Variants of a minibinder against Bradyrhizobium immunity protein 50

The target was immunity protein 50 of a Bradyrhizobium polymorphic toxin system, or possibly one domain of it.

Target sequence: MRELGSAESGNGPDEINWHDGVLVDLRFSGFEANEPEFTLVVDLYPNDDSSAVRRRYHCVGTGVTRFIMSGDIARLLKNRASGNIDLLRMEFTADTEILVACLFGGTLEVEARSFRLMESTT

Starting binder: PNEPSLEEKIEILEELVKEVEKEDPGAKLSPEDRIMIYIVGLFSNGKLLEIDTEFFEYLAQFA

Here is the predicted structure of the unmutated complex.
């Protein structure tokens, strides 16, 4: 898993956007350590360049404090063949980071202490 | 229009868990299983589903 889009610099953008992605999976972990972790598995165009081939990324939030959704998530997970994410956005603030997914048929918003985007090597 | 209380969210989850346990009595449901049961089983019929720190803390007891 290779890390991309880390907000390590204070001069980085306040948000990063991707269009026309595919929601592959979502999961939680980290309850044993009492620090909830959220992973969104997505296929995205690298650098939001729709002329490329989508690659698989894991968008990982640590220290999750809030998860908000609308729409039938089970149906959205089944219907992945042709791009079911209109917009995926990561927003960066001093204290929290926010992942927002605008899906065809719903929305997803996750607040966490930090997010990172990691390219899958498998 | 009000967000359900923590107690109401727990009640909903535990009813969904009971249905899962009826169909698979040997299941050992992790916090991860429970949160996915809640998300999948509770359609957002035009309303927002919200999970916050208090609910995550409730789930952690099943780790």
């Amino acid at each position: 898993m290779r890390e991309l889009g880390s907000a390590e610099s204070g001069n980085g953008p306040d948000e990063i956007n991707w269009h026309d992605g595919v929601l592959v999976d979502l999961r939680f972990s980290g309850f044993e350590a009492n620090e909830p972790e959220f992973t969104l598995v997505v296929d995205l165009y690298p650098n939001d360049d729709s002329s490329a081939v989508r690659r698989r990324y894991h968008c990982v939030g640590t220290g999750v404090t809030r998860f908000i959704m609308s729409g039938d998530i089970a149906r959205l997970l089944k219907n992945r063949a042709s791009g079911n994410i209109d917009l995926l956005r990561m927003e960066f603030t001093a204290d929290t980071e926010i992942l927002v997914a605008c899906l065809f048929g719903g929305t997803l918003e996750v607040e966490a202490r930090s997010f990172r985007l990691m390219e899958s090597t498998t | 229009p009000n967000e359900p209380s923590l107690e109401e969210k727990i009640e909903i989850l535990e009813e969904l868990v009971k249905e899962v346990e009826k169909e698979d009595p040997g299941a050992k449901l992790s916090p991860e299983d429970r949160i996915m049961i809640y998300i999948v089983g509770l359609f957002s019929n035009g309303k927002l589903l919200e999970i916050d720190t208090e609910f995550f803390e409730y789930l952690a007891q099943f780790a």

All structures and outcomes were computed, not measured at the bench.

As a result of changing binder M to R at position 36, predicted affinity roughly held. In helix 2, methionine had rested on target L26, whereas arginine hydrogen-bonded to that residue's backbone and formed a salt bridge with target D25. The cost of desolvating a charge may have offset these bonds. The starting design remained the current lead.

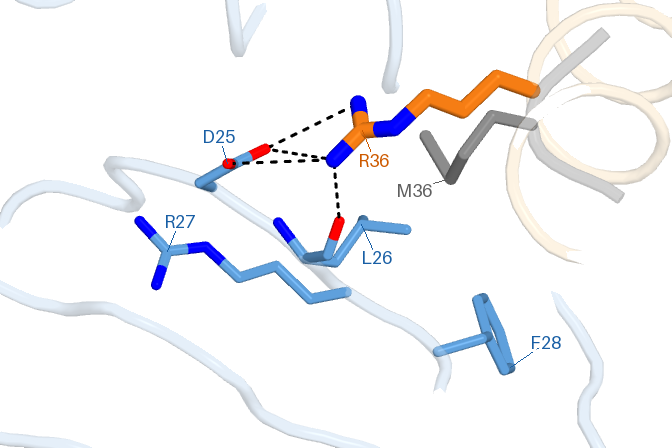
M to R at position 36 beside target D25 and L26, with the old side chain gray, the new one orange and target residues blue. Dashes in these pictures mark polar contacts in a single prediction; only those that persist from model to model count as bonds in the text.

The mutant with E to F at position 32 and I to F at position 39 was dropped, as it was predicted to bind far worse. Binder E32 had lain against target S29 and F31, and binder I39 against target F28, F67 and I73. No reliable complex emerged, perhaps because two added rings crowded this face of helix 2.

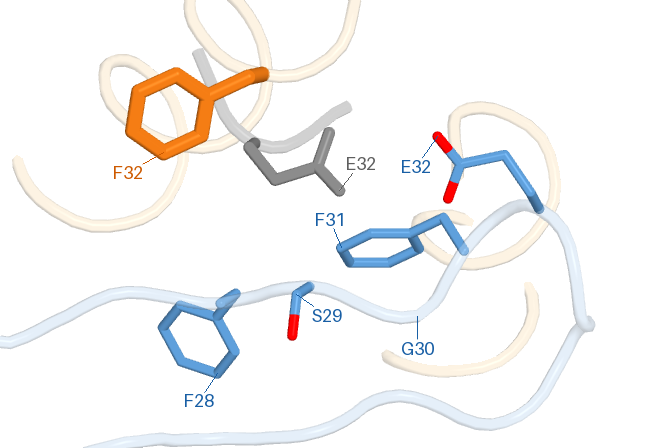
E to F at position 32, overlaid on the lead's pose near target S29 and F31.

Once L to P at position 48 and L to V at position 49 were introduced, the modelled interaction strengthened. The loop proline gave up leucine's packing on target I68 and only grazed M69 and S70. Valine, in the binder's strand, kept the contact with target F67 and the backbone hydrogen bond to M69. Binder F43 gained contacts with target S70, G71 and L76, so a stiffer loop may have seated helix 2 better. This mutant became the current lead.

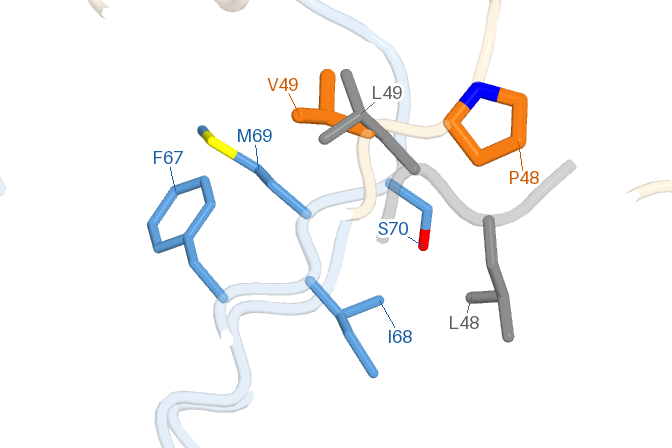
L to P at position 48 and L to V at position 49, along target F67 to S70.

The mutant with F to H at position 43 and A to N at position 63 lost predicted affinity and was set aside. Histidine hydrogen-bonded to target D72 and the nearby backbone but lost packing on S70, G71 and L76. Asparagine added a bond to the backbone of target F31. The new polar bonds may not have repaid the lost packing, though neither mutation was tested alone.

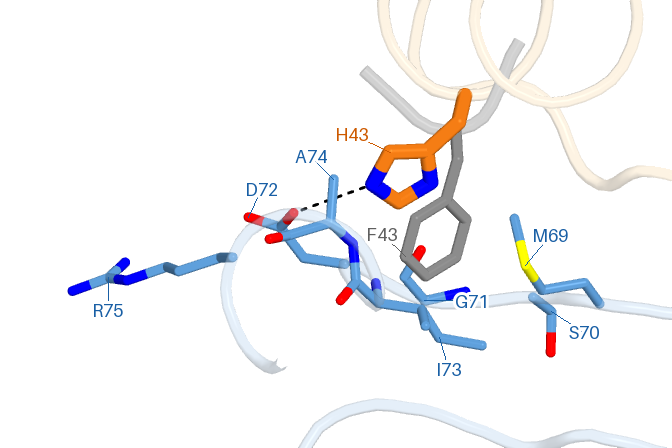
F to H at position 43, beside target M69 to R75.

Per the model, P to D at position 31 with F to N at position 56 probably lowered affinity sharply. Binder P31 had touched target F31, while F56, in helix 3, had nestled among target F28, F31, P36, V64 and T65. The mutant could not be placed with confidence, plausibly because polar side chains suited this greasy patch poorly.

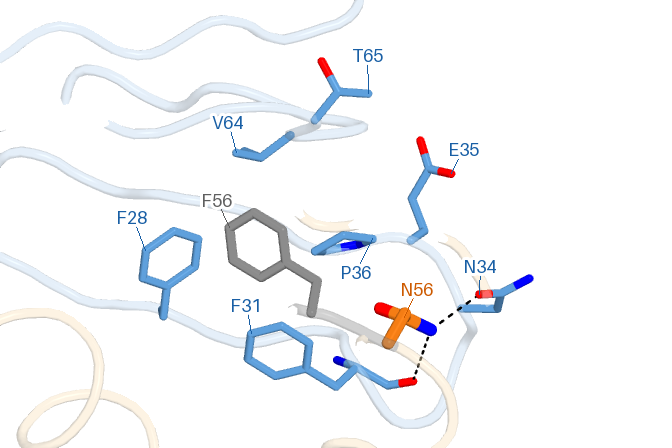
F to N at position 56, among target F28, F31, P36 and V64.

For I to Y at position 35, the computed verdict was a severely impaired binder. Isoleucine had pressed against target F28 from helix 2, and with tyrosine no dependable binding mode was found. The site probably lacked room for a long, hydroxyl-bearing ring.

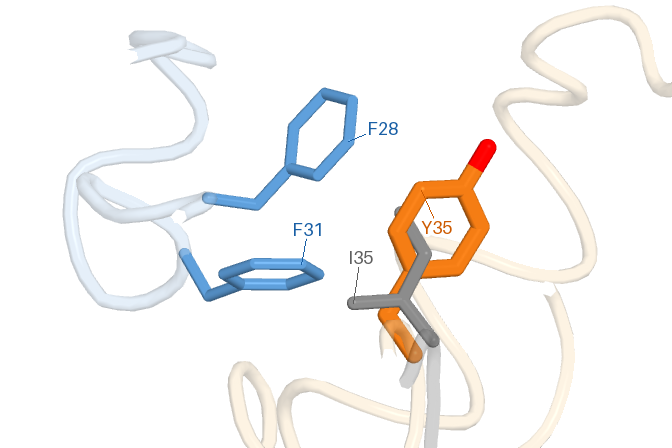
I to Y at position 35, next to target F28 and F31.

As a result of D to T at position 52 and F to W at position 56, predicted affinity fell steeply. Strand position 52 stayed at the fringe of the interface. Tryptophan kept target F28, F31 and P36 and reached S29, but lost V64 and T65. The larger ring may have fitted the hollow less well, although the threonine could also have contributed.

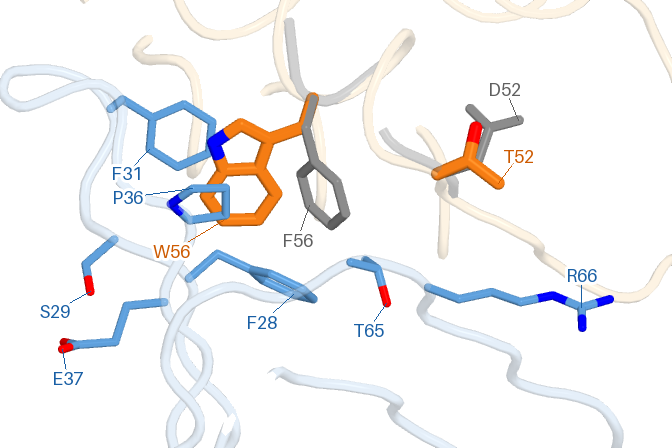
F to W at position 56 and D to T at position 52, with target F28, F31, P36 and T65.

The mutant with S to W at position 44 and F to N at position 56 was discarded, with far weaker binding expected. Serine had brushed target I73, and tryptophan found no lasting partner. Asparagine kept target F31 and P36 and hydrogen-bonded to the V64 backbone, but no longer packed against F28, V64 or T65. Losing the buried phenyl ring seemed the likelier cause.

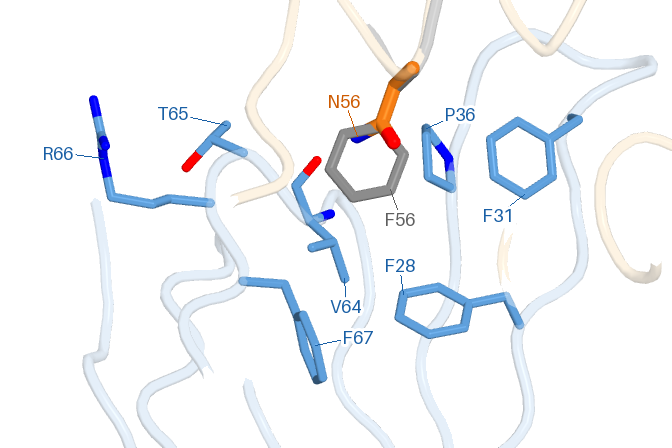
F to N at position 56, with target F28, F31, P36 and V64 to F67.

Once F to L at position 43 was introduced, the predicted interaction grew stronger. From helix 2, leucine retained target M69, S70 and I73 while letting go of G71 and L76. The contacts alone did not explain the gain, though a smaller nonpolar side chain may have fitted with less strain. The mutant took over as the current lead.

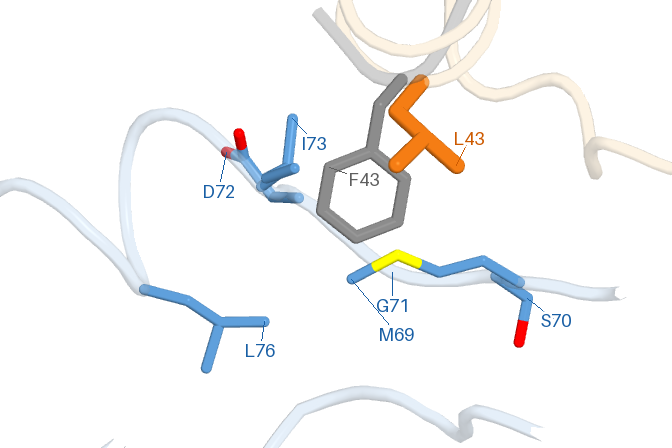
F to L at position 43, facing target M69, S70, I73 and L76.

The mutant with A to W at position 63 lost affinity in the model and was not kept. The binder's terminal alanine had tucked against target F31 and E32, but tryptophan met only the latter. It was perhaps too bulky to lie beside the target's ring.

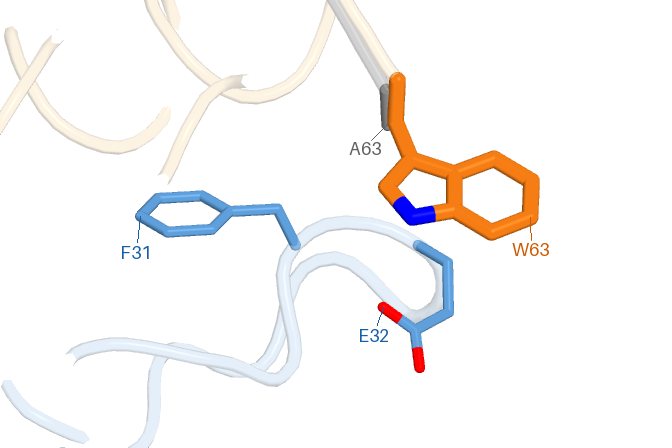
A to W at position 63, beside target F31 and E32.

Per the model, E to F at position 3 with I to V at position 51 probably boosted affinity. In the N-terminal loop, glutamate had made no stable contact, while phenylalanine skimmed target R66 and I68. Valine preserved the strand's packing and backbone bond with target F67, and binder E50 gained packing on target R66. Either mutation might have helped the strand settle, and both passed into the current lead.

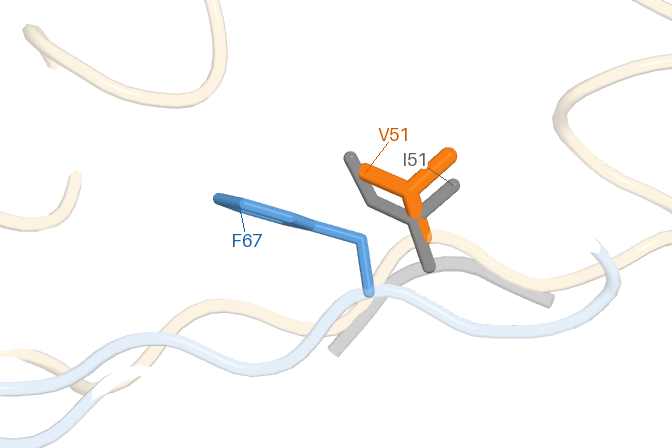
I to V at position 51, against target F67.

For V to L at position 49, the predicted verdict was an equivalent binder, so valine stayed. The restored leucine added packing on target M69, while binder I39 lost target F28 and binder L43 lost target I73. The tie hinted that proline had supplied the earlier gain at positions 48 and 49, although the background had since changed.

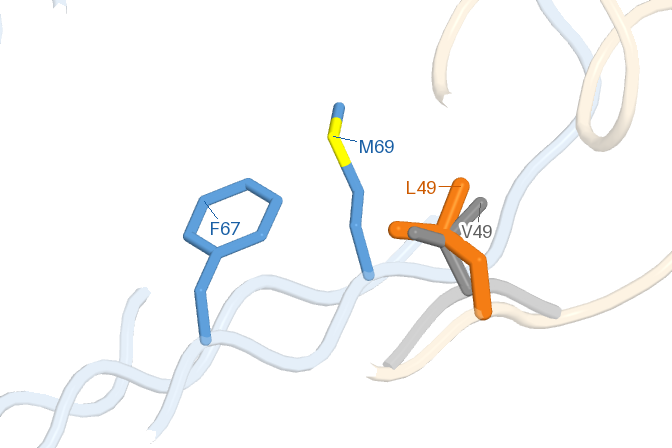
V to L at position 49, with target F67 and M69.

As a result of V to I at position 49 and L to I at position 59, computed affinity stayed about level. Binder I49 added contact with target M69, and I59 lay on target F31 as leucine had, while binder T53 lost a hydrogen bond to target T65. Both positions appeared to tolerate similar aliphatic side chains. The lead was unchanged.

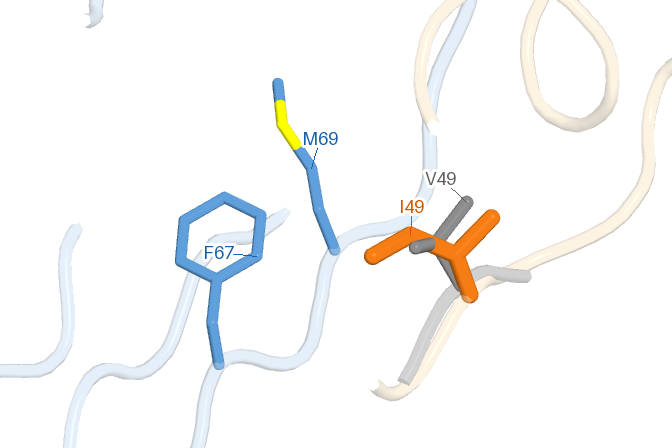
V to I at position 49, with target F67 and M69.

The mutant with E to Q at position 50 and E to D at position 57 showed no clear predicted gain or loss and was not adopted. Glutamine stayed against target I68 but gave up the salt bridge and packing with R66. Either acid at position 57 scarcely reached target N34. The salt bridge therefore seemed to be worth little, as is common for ion pairs near solvent.

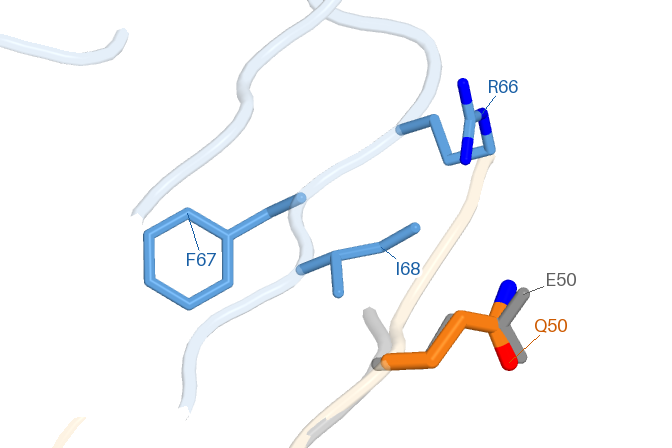
E to Q at position 50, across from target R66 and I68.

Once F to Y at position 3 and E to D at position 57 were introduced, the modelled interaction persisted much as before, and the lead stood. Tyrosine grazed target R66 and I68 as phenylalanine had, and aspartate lost the faint contact with target N34. Conservative changes at the rim apparently mattered little.

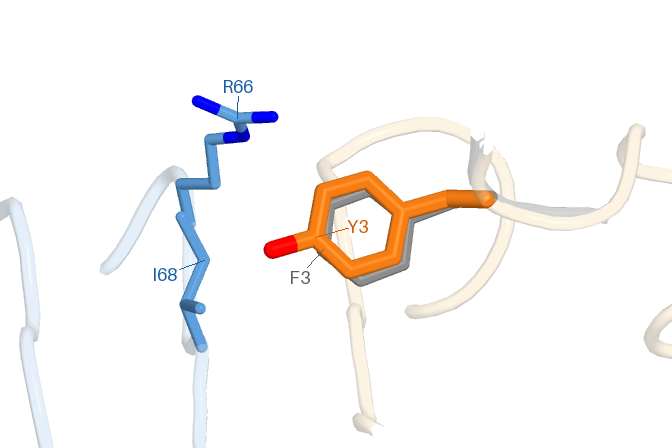
F to Y at position 3, near target R66 and I68.

The mutant with S to P at position 5 and E to Q at position 32 roughly kept its predicted affinity. Loop position 5 had no consistent target contact either way. Glutamine left target F31 to lie on R27 and F28 and hydrogen-bond to the L26 and F28 backbone, while binder L59 also lost target F31. The trade looked even, and neither mutation was carried forward.

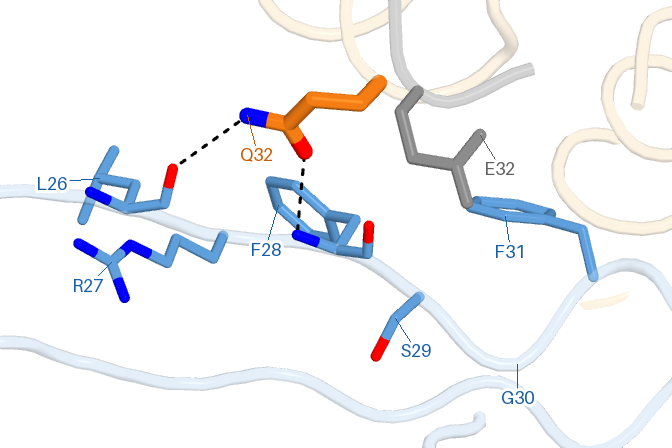
E to Q at position 32, along target L26 to F31.

Per the model, L to R at position 59 with A to G at position 60 probably lowered affinity greatly. Both original helix 3 residues had leaned on target F31, and the mutant gave no trustworthy complex. Arginine may have brought charge into a nonpolar cluster, and glycine may have loosened the helix.

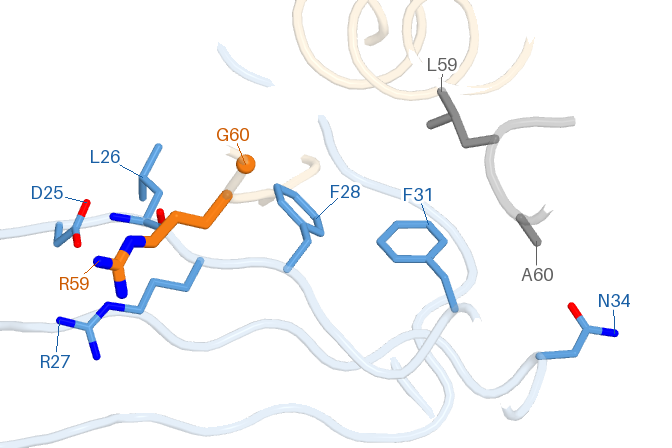
L to R at position 59 and A to G at position 60, overlaid on the lead's pose near target F28 and F31.

For M to I at position 36 with D to L at position 52, the computed verdict was a heavily impaired binder. Methionine had only brushed target L26 and F28, and aspartate target T65 and R66. Such light contacts did not explain why the mutant had no convincing placement. An effect on the binder's own fold was possible.

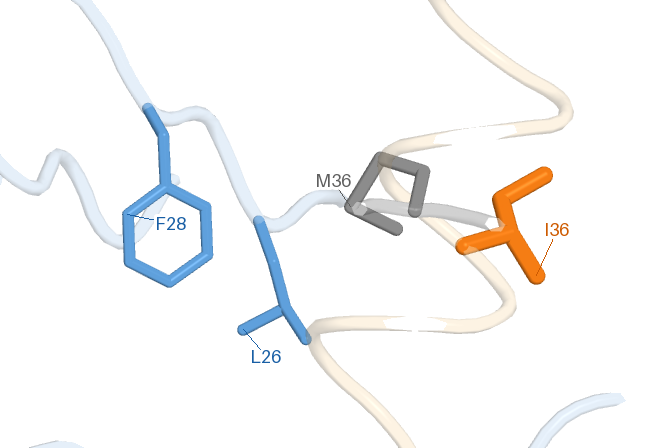
M to I at position 36, overlaid on the lead's pose beside target L26 and F28.

As a result of E to L at position 32 and V to E at position 51, expected affinity decreased sharply. Binder E32 had touched target F31, and binder V51 had packed and paired with target F67. No credible bound arrangement remained. A carboxylate against that aromatic ring was the likelier culprit, though the two mutations were not separated.

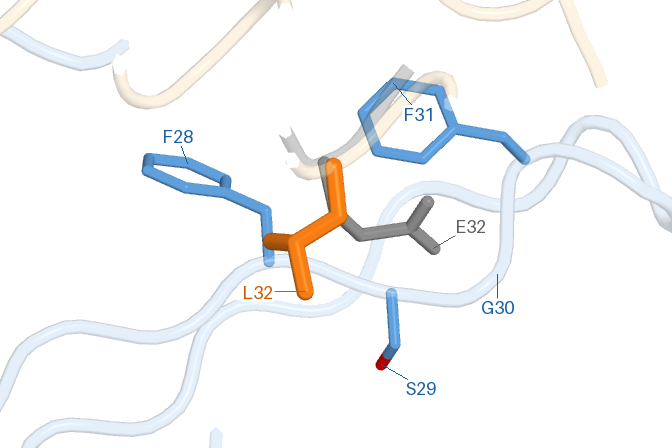
E to L at position 32, overlaid on the lead's pose near target F28 to F31.

The best design carried E to F at position 3, F to L at position 43, L to P at position 48, L to V at position 49 and I to V at position 51. It was predicted to bind far better than the start, with a confidently modelled interface.

Final binder: PNFPSLEEKIEILEELVKEVEKEDPGAKLSPEDRIMIYIVGLLSNGKPVEVDTEFFEYLAQFA

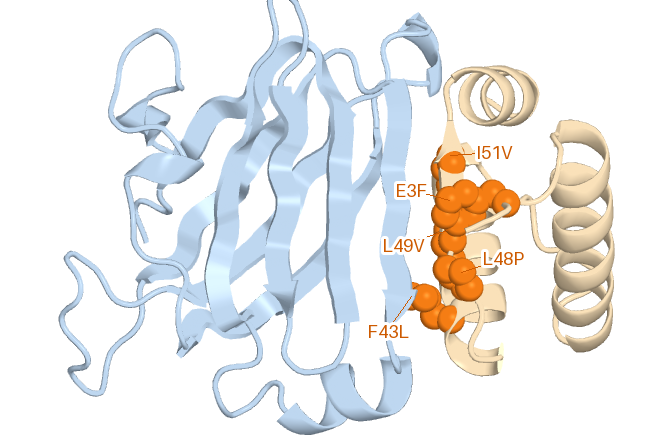
The final complex, with the target pale blue, the binder pale orange and side chains that differ from the start as orange spheres.

Overall, the predictions favored a binder that paired a strand with the target's T65 to M69 backbone, through binder positions 49, 51 and 53, and covered target F28, F31 and F67 with nonpolar side chains. Binder position 49 accepted V, L or I, and position 51 was served by V or I. Binder I35, I39 and F56 covered target F28, while binder P31, F56, L59, A60 and A63 surrounded target F31. The model preferred leucine to phenylalanine at position 43, alanine to tryptophan at 63, and probably proline at 48.

The predictions argued against larger aromatic rings at binder positions 35 and 63. On the weaker evidence of paired mutations, they also disfavored extra bulk at 39 and 56, polar or charged residues at 43, 51, 56 and 59, and I36 combined with L52. Added hydrogen bonds and salt bridges brought no predicted gain, which suggested that this surface mainly rewarded backbone pairing and well-sized hydrophobic side chains.